Side-chain swaps in a minibinder against a transcriptional regulator

The target is a transcriptional regulator, possibly a single domain of it: MSKPTDEEIIQVLRDHGNCMTYVVTHWLRDNYKGIKTNYVLRRLKKLEVEGKVKRVKSSYAVQICWEVVQ

The starting minibinder is: HLSARERRRALQRRALERLIEIARRKGRRVPADALGAIDRDDEDVDPEVPDETLDEAALFEIGVELLYDVMEEMGLGPEDVQEAAAVLQ

Computed backbone of the complex, before any changes:
């Protein structure tokens, strides 16, 4: 099954604002049926290490909310 | 000592067992192979971001995020995932 690119993941955050990981995954399912949140989380973690996204305050204790680094 | 993969799988198992308990309490249908979601998730581990590189926050989120992927099969929603997550370390 094809998988979203890192740029497509970033574009979700640009288009929809700050999103929790599972929300990013739900947006990606428009074009990537069956994509799993674990995959998206790992890509977001890599993008965080690269300085392209960052974690922001979430209203839920265990969910990570993501923002594009400008 | 448990490997990073074994620790991640153990967290996923604990998380999923809690969600299953919630589903059963609410009279929801639980798939016979509900725990098999862990094995299917193993097939999607990105080799660029292996379990060994995950910090504690990411590891806990992986345990919880599996629940978001499977909650709809059990007729559950985000509030149920939050309840299940509240009992994780």
């Amino acid at each position: 099954m094809s998988k979203p690119t890192d740029e497509e993941i970033i574009q979700v955050l640009r288009d929809h604002g700050n999103c929790m990981t599972y929300v990013v995954t739900h947006w990606l399912r428009d074009n990537y049926k069956g994509i799993k949140t674990n995959y998206v989380l790992r890509r977001l973690k890599k993008l965080e290490v690269e300085g392209k996204v960052k974690r922001v305050k979430s209203s839920y204790a265990v969910q990570i909310c993501w923002e594009v680094v400008q | 000592h448990l490997s990073a993969r074994e620790r991640r799988r153990a967290l996923q198992r604990r998380a999923l067992e809690r969600l299953i308990e919630i589903a059963r309490r609410k009279g929801r249908r639980v798939p016979a192979d509900a725990l098999g979601a862990i094995d299917r998730d193993d097939e999607d581990v990105d080799p660029e971001v292996p379990d060994e590189t995950l910090d504690e926050a990411a590891l806990f989120e992986i345990g919880v995020e599996l629940l978001y992927d499977v909650m709809e099969e059990m007729g559950l929603g985000p509030e149920d995932v939050q309840e299940a997550a509240a009992v994780l370390q």

All structures and binding outcomes described here are computed predictions, and none comes from an experiment.

The first trial makes the swap p.Asp44Gly in the binder's second helix. According to the prediction, the variant binds about as well as the starting design. Aspartate forms salt bridges with target Lys3 and Lys36, whereas glycine only brushes target Lys3 and Tyr39. These bridges seem dispensable, perhaps because water competes for the charges. The starting sequence remains the working design.

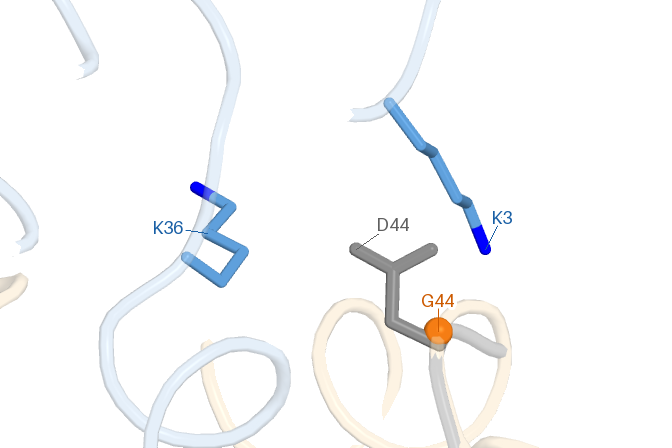
The swap p.Asp44Gly beside target Lys3 and Lys36, with the old side chain in gray, the new residue in orange and target residues in blue. Here and below, any dashes link polar atoms that lie close in one sampled model; the text follows the consensus of the predictions, so the two can differ.

Carrying p.Arg8Ala in the first helix with p.Glu61Arg and p.Asp69Glu in the third, the binder is predicted to bind far worse than the working design. Removing Arg8 should ease repulsion from target Arg42. However, Glu61 normally hydrogen-bonds to target Thr21 and the Ile64 backbone, while Asp69 engages target Arg29 and Thr37. The variant cannot be placed reliably, and no single swap can be blamed.

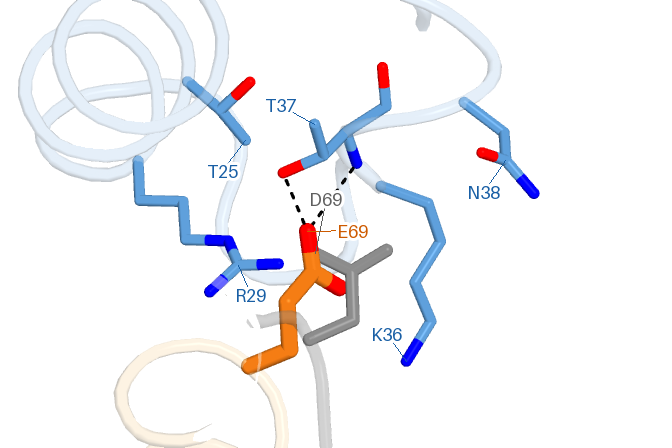
The swap p.Asp69Glu near target Arg29, Lys36 and Thr37.

The p.Glu61Lys variant looks, in the model, like a far worse binder than the working design. No dependable complex emerges. Lysine cannot accept the hydrogen bonds that glutamate takes from target Thr21 and Ile64, and its positive charge probably suits this basic surface poorly.

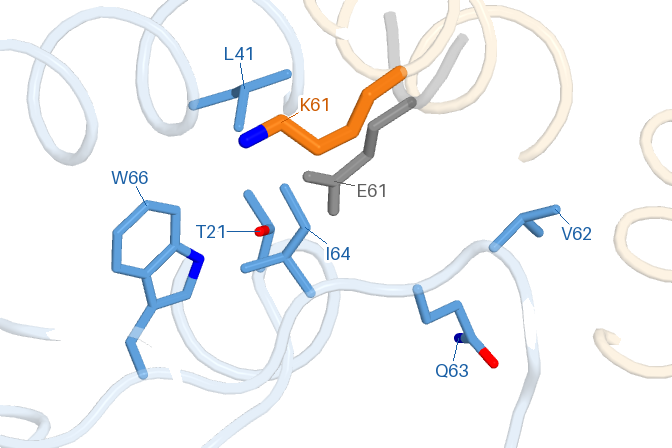
The p.Glu61Lys variant laid onto the earlier pose, near target Thr21, Leu41 and Ile64.

The loop swap p.Pro50Val is classed as neutral for predicted affinity. Both residues merely graze target Arg42. Elsewhere, binder Glu61 trades target Thr21 and Leu41 for salt bridges with Lys45 and Arg55, while binder Asp55 loses its bridge to that arginine. These changes may offset one another, and proline stays.

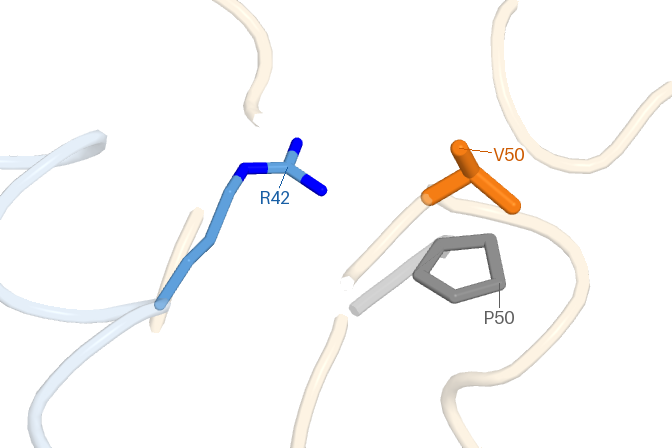
The swap p.Pro50Val beside target Arg42.

If the binder undergoes p.Glu61Gly, its complex is expected to form far less readily than that of the working design. The model finds no convincing arrangement. Glycine adds no positive charge, which suggests that losing glutamate's own charge, hydrogen bonds and packing against target Leu41 and Ile64 is damaging enough.

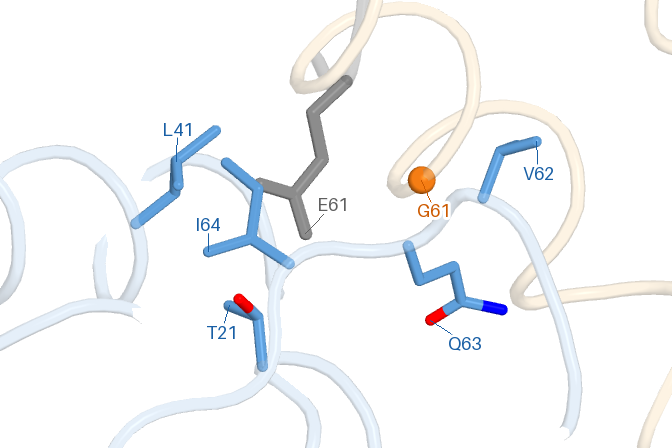
The swap p.Glu61Gly among target Thr21, Leu41 and Ile64.

Against the working design, p.Arg40Met in the second helix with the loop swaps p.Pro50Asn and p.Leu54Lys is predicted to leave a poorer binder. Arg40 has no lasting partner, and Pro50 and Leu54 only skim target Arg42. The variant's placement is uncertain, and the contacts do not explain the loss.

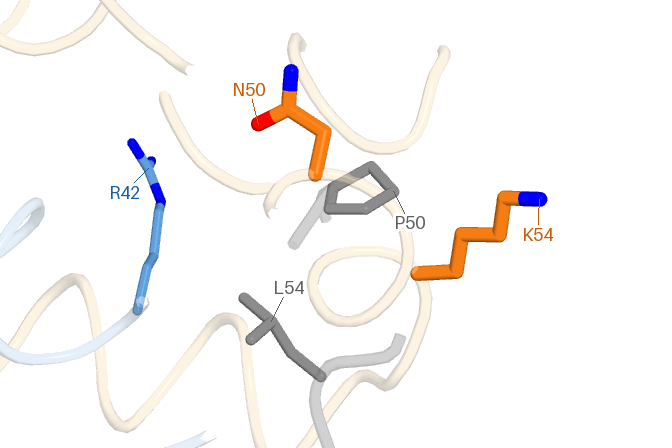
The swaps p.Pro50Asn and p.Leu54Lys near target Arg42.

According to the prediction, the third-helix variant p.Ile62Met binds better than the working design. Isoleucine rests against target Asn38 and Leu41. Methionine keeps both, reaches target Arg42 and adds a backbone hydrogen bond to Asn38. Its longer, unbranched chain probably fits the patch more closely. Nearby, binder Val64 meets target Gln63, and binder Glu65 bonds to the backbone of target Tyr22. Met62 is carried forward.

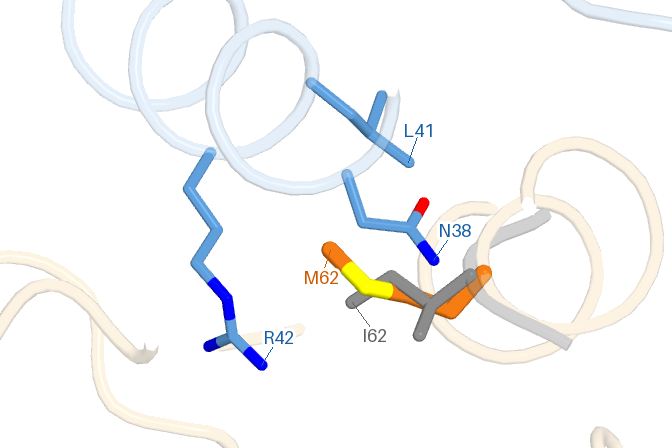
The swap p.Ile62Met with target Asn38, Leu41 and Arg42.

Carrying p.Gln12His in the first helix, p.Val49Glu in the loop and p.Met62Ser, the binder is modelled to bind worse than the working design. Position 12 stays marginal to the interface. Val49 lies against target Arg42 and Lys46, with a backbone hydrogen bond to Arg42, and glutamate exchanges all this for a salt bridge to target Arg43. Ser62 keeps its backbone bond but loses methionine's packing. The binder shifts and forms other salt bridges, which apparently cannot replace the lost fit, although the swaps are not separated.

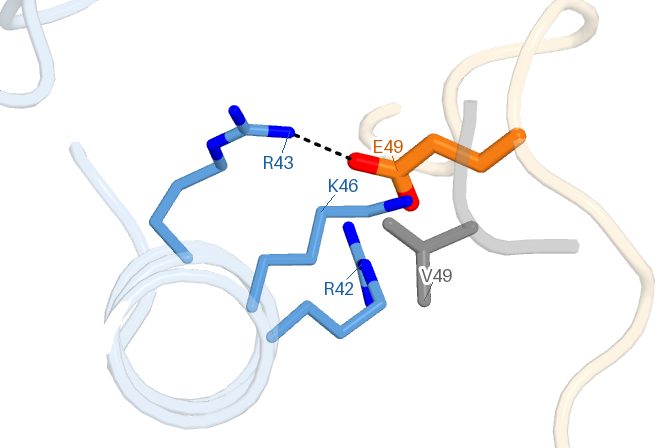
The swap p.Val49Glu near target Arg42, Arg43 and Lys46, with the old binder laid onto the new pose.

The variant combining p.Asp41Asn, p.Glu65Asn and p.Gln82Glu, in the second, third and fourth helices respectively, looks in the prediction like a better binder than the working design. Asn41 retains the hydrogen bond to target Asn38. Asn65 gives up target Thr21 and Tyr22, stays against Thr37 and bonds to Asn38 and Gln63. Glu82 loses a bond to target Gln63, while binder Ala58 gains contact with target Lys45. Amides both donate and accept hydrogen bonds and may suit this polar patch, but no swap earns separate credit. All three are kept.

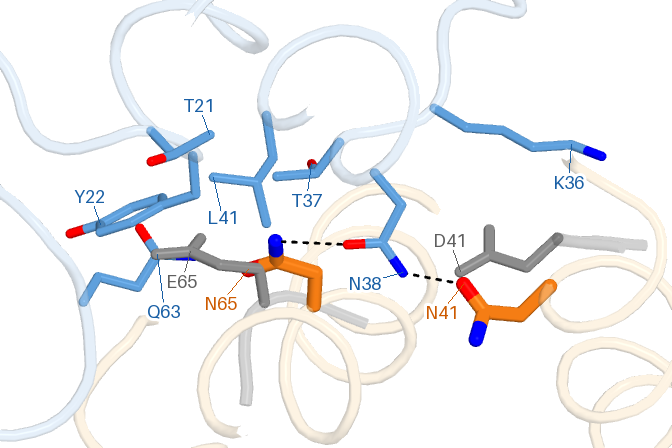
The swaps p.Glu65Asn and p.Asp41Asn around target Thr37, Asn38 and Gln63.

The swap p.Glu61Leu is classed as greatly reducing predicted affinity relative to the working design. Leucine nestles against target Leu41, Gln63 and Ile64, but cannot hydrogen-bond to Thr21 or the Ile64 backbone. Binder Val64 also loses contact with target Val62. Filling the site thus seems insufficient, probably because the target's polar groups are covered without being given a partner.

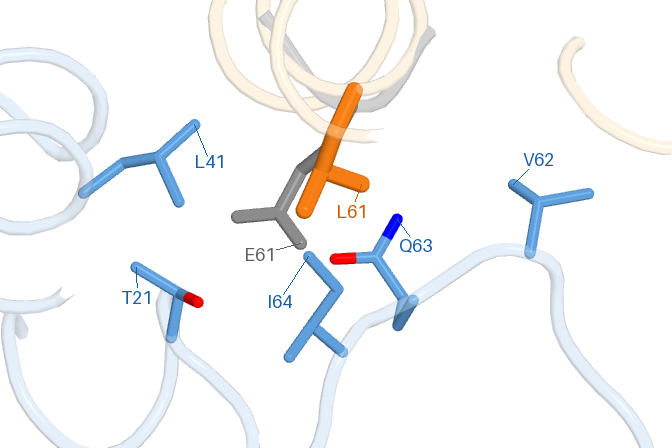
The swap p.Glu61Leu among target Thr21, Leu41, Gln63 and Ile64.

With p.Asp55Tyr and p.Glu61Phe, the complex is expected to form far less readily than with the working design. In the binder's loop, Asp55 pairs with target Lys45 and Arg55. Aromatic rings can reproduce neither those salt bridges nor the carboxylate bonds of Glu61. No reliable geometry is obtained, and the change at 61 could account for the loss by itself.

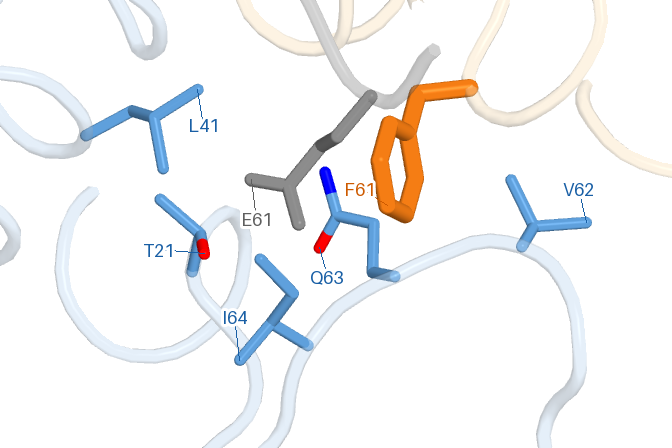
The swap p.Glu61Phe laid onto the earlier pose, near target Thr21, Leu41 and Ile64.

Against the working design, p.Pro78Tyr in the fourth helix is predicted to leave binding essentially unchanged. Proline scarcely reaches target Tyr22, whereas tyrosine leans on it, and binder Tyr68 gains a hydrogen bond to target Tyr60. The added contacts bring no evident benefit, so the swap is set aside.

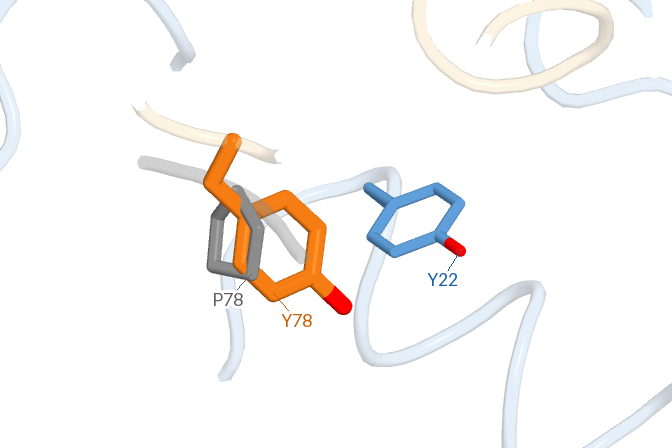
The swap p.Pro78Tyr beside target Tyr22.

According to the prediction, the third-helix variant p.Phe60Arg binds better than the working design. Phenylalanine sits against target Val62, which arginine hardly contacts, while binder Gln89 now meets target Ala61. Removing the ring may let neighboring parts settle, but the contacts offer no clear explanation. Arg60 joins the working design.

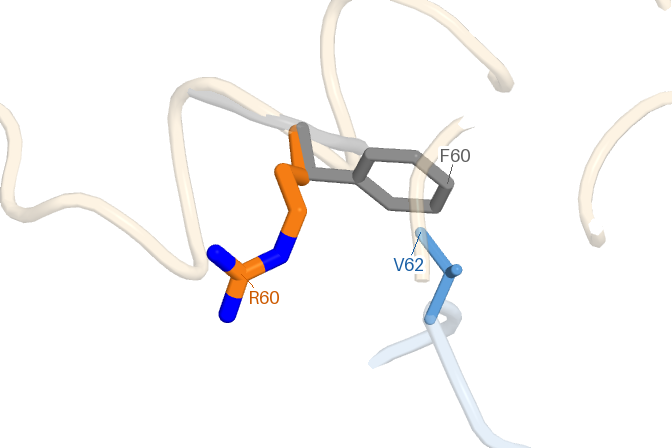
The swap p.Phe60Arg beside target Val62.

Carrying p.Pro78Glu and p.Glu82Gln in its fourth helix, the binder is computed to bind better than the working design. Unlike proline, Glu78 both lies against target Tyr22 and hydrogen-bonds to it. The restored Gln82 contacts target Tyr60 and bonds to Gln63, as Glu82 also does by this stage, and binder Val64 regains contact with target Gln63. The bond to Tyr22 is a plausible contributor, though it is not tested alone. Both swaps are retained.

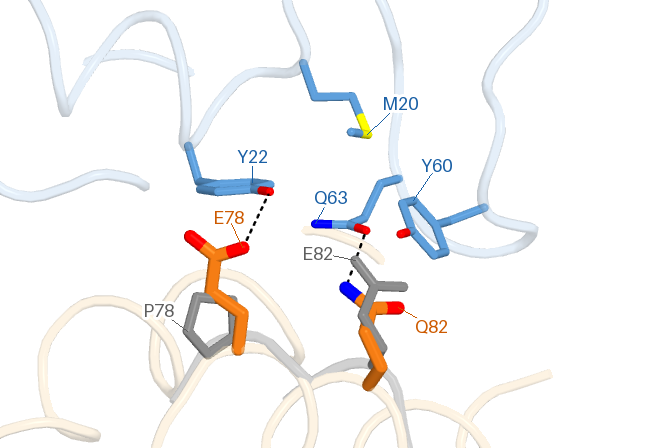
The swaps p.Glu82Gln and p.Pro78Glu near target Tyr22, Tyr60 and Gln63.

The p.Arg60Ile variant looks, by computation, like neither a better nor a worse binder than the working design. Isoleucine restores packing against target Val62, which binder Gln89 also reaches. Since an uncharged residue serves about as well as arginine, the earlier gain may owe more to removing phenylalanine than to adding charge. Arg60 stays.

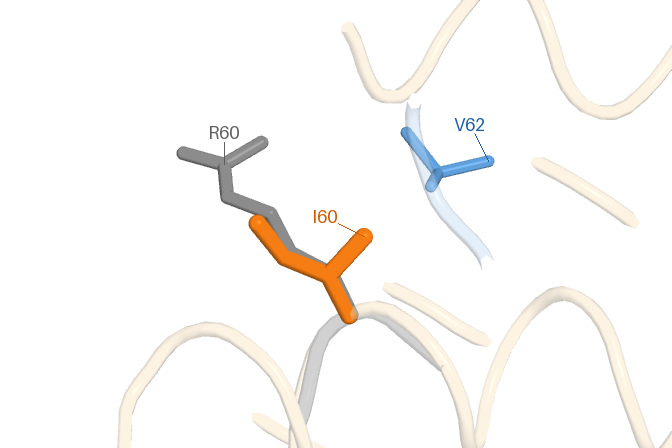
The swap p.Arg60Ile beside target Val62.

The combination of p.Tyr68Val, p.Asp69Gln and p.Gln82Trp is classed as sharply lowering predicted affinity from that of the working design. In the third helix, Val68 still touches target Tyr22 but loses tyrosine's bond to Gln63. Neutral Gln69 forfeits the salt bridge to target Arg29 and the hydrogen bonds to Thr37. Trp82 covers target Tyr60, Val62 and Gln63 without glutamine's hydrogen bond, and some packing elsewhere disappears. The collective loss of polar pairing is the likely cause.

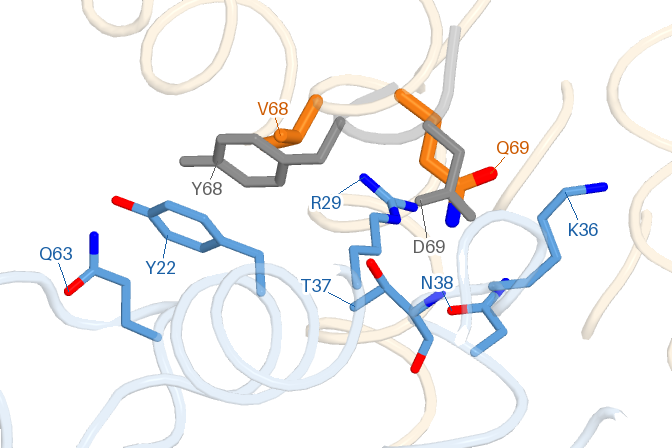
The swaps p.Asp69Gln and p.Tyr68Val near target Tyr22, Arg29, Thr37 and Gln63.

If the binder undergoes p.Arg40Glu, its complex is expected to form about as readily as that of the working design. Arginine only grazes target Lys36. Glutamate forms a salt bridge with it, but binder Asp44 loses its own bridge to the same lysine. One pairing seems simply to replace another, and the swap is not kept.

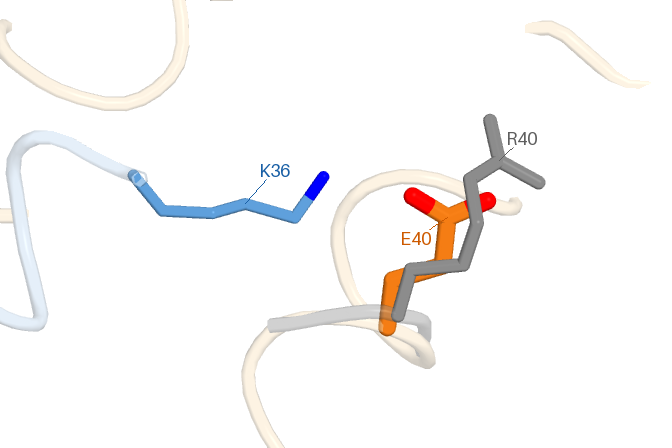
The swap p.Arg40Glu beside target Lys36.

Against the working design, p.Glu61Arg with p.Tyr68Arg is predicted to leave a far poorer binder. Arg61 bonds to the backbone of target Tyr60 in place of Thr21 and Ile64, while Arg68 keeps target Tyr22 but loses Gln63. The binder docks differently, consistent with Glu61 helping to set its position, although both swaps may contribute.

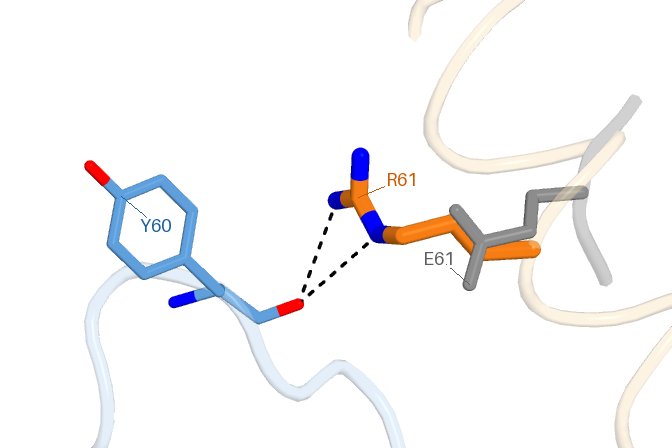
The swap p.Glu61Arg near target Tyr60, with the old binder laid onto the new pose.

According to the prediction, the third-helix variant p.Ala57Lys binds much like the working design. Alanine sits at the fringe of target Arg55, Val62 and Ile64. Lysine lies along target Ile64 and bonds to the Ala61 backbone, but the cost of restraining a flexible, charged chain may cancel the benefit. Alanine stays.

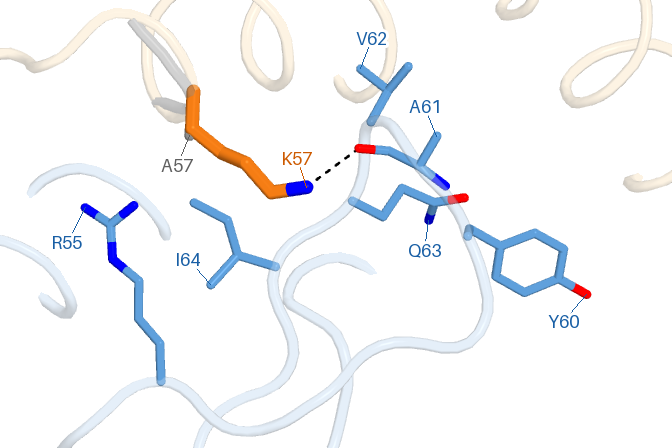
The swap p.Ala57Lys near target Arg55, Ala61 and Ile64.

The best design overall carries p.Asp41Asn, p.Phe60Arg, p.Ile62Met, p.Glu65Asn and p.Pro78Glu, with position 82 back at glutamine. It is predicted to bind far better than the start, through a confidently modelled interface. Its sequence is: HLSARERRRALQRRALERLIEIARRKGRRVPADALGAIDRNDEDVDPEVPDETLDEAALREMGVNLLYDVMEEMGLGEEDVQEAAAVLQ

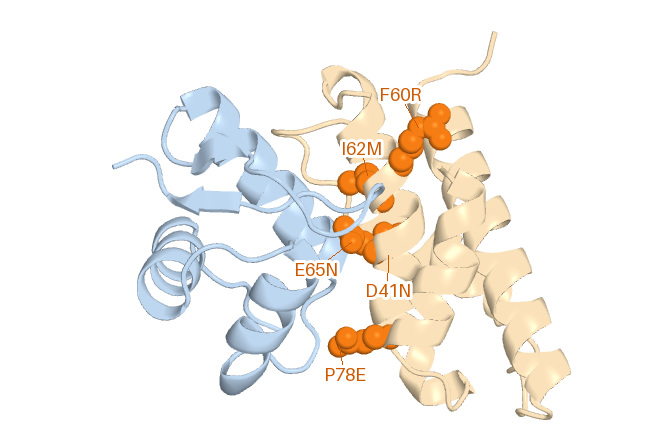
The whole final complex, with the target in pale blue, the binder in pale orange and side chains that differ from the start as orange spheres.

Against this target, the predictions favor a third helix that combines close packing with matched polar groups. The clearest requirement is binder Glu61, bonded to target Thr21 and the Ile64 backbone. Methionine is preferred to isoleucine at binder position 62, across target Asn38, Leu41 and Arg42, and position 60 does better with arginine or, by inference, isoleucine than with phenylalanine. Evidence from combined swaps also supports binder Asp69 facing target Arg29 and Thr37, binder Tyr68 and Gln82 bonding to target Gln63, asparagines at 41 and 65 around target Asn38, and binder Glu78 beside target Tyr22.

The favored models also lay an acidic loop against the target's basic Arg42, Arg43, Lys45, Lys46 and Arg55. Binder Asp46, Glu48, Asp51 and Asp55 supply the charge, while Val45, Val49 and Leu54 supply nonpolar packing. The predictions give little reason to add isolated contacts at binder positions 40 or 57. They argue against trading snug packing for salt bridges or hydrogen bonds for bulk, and most strongly against putting glycine, a hydrophobic residue or a positive charge at position 61.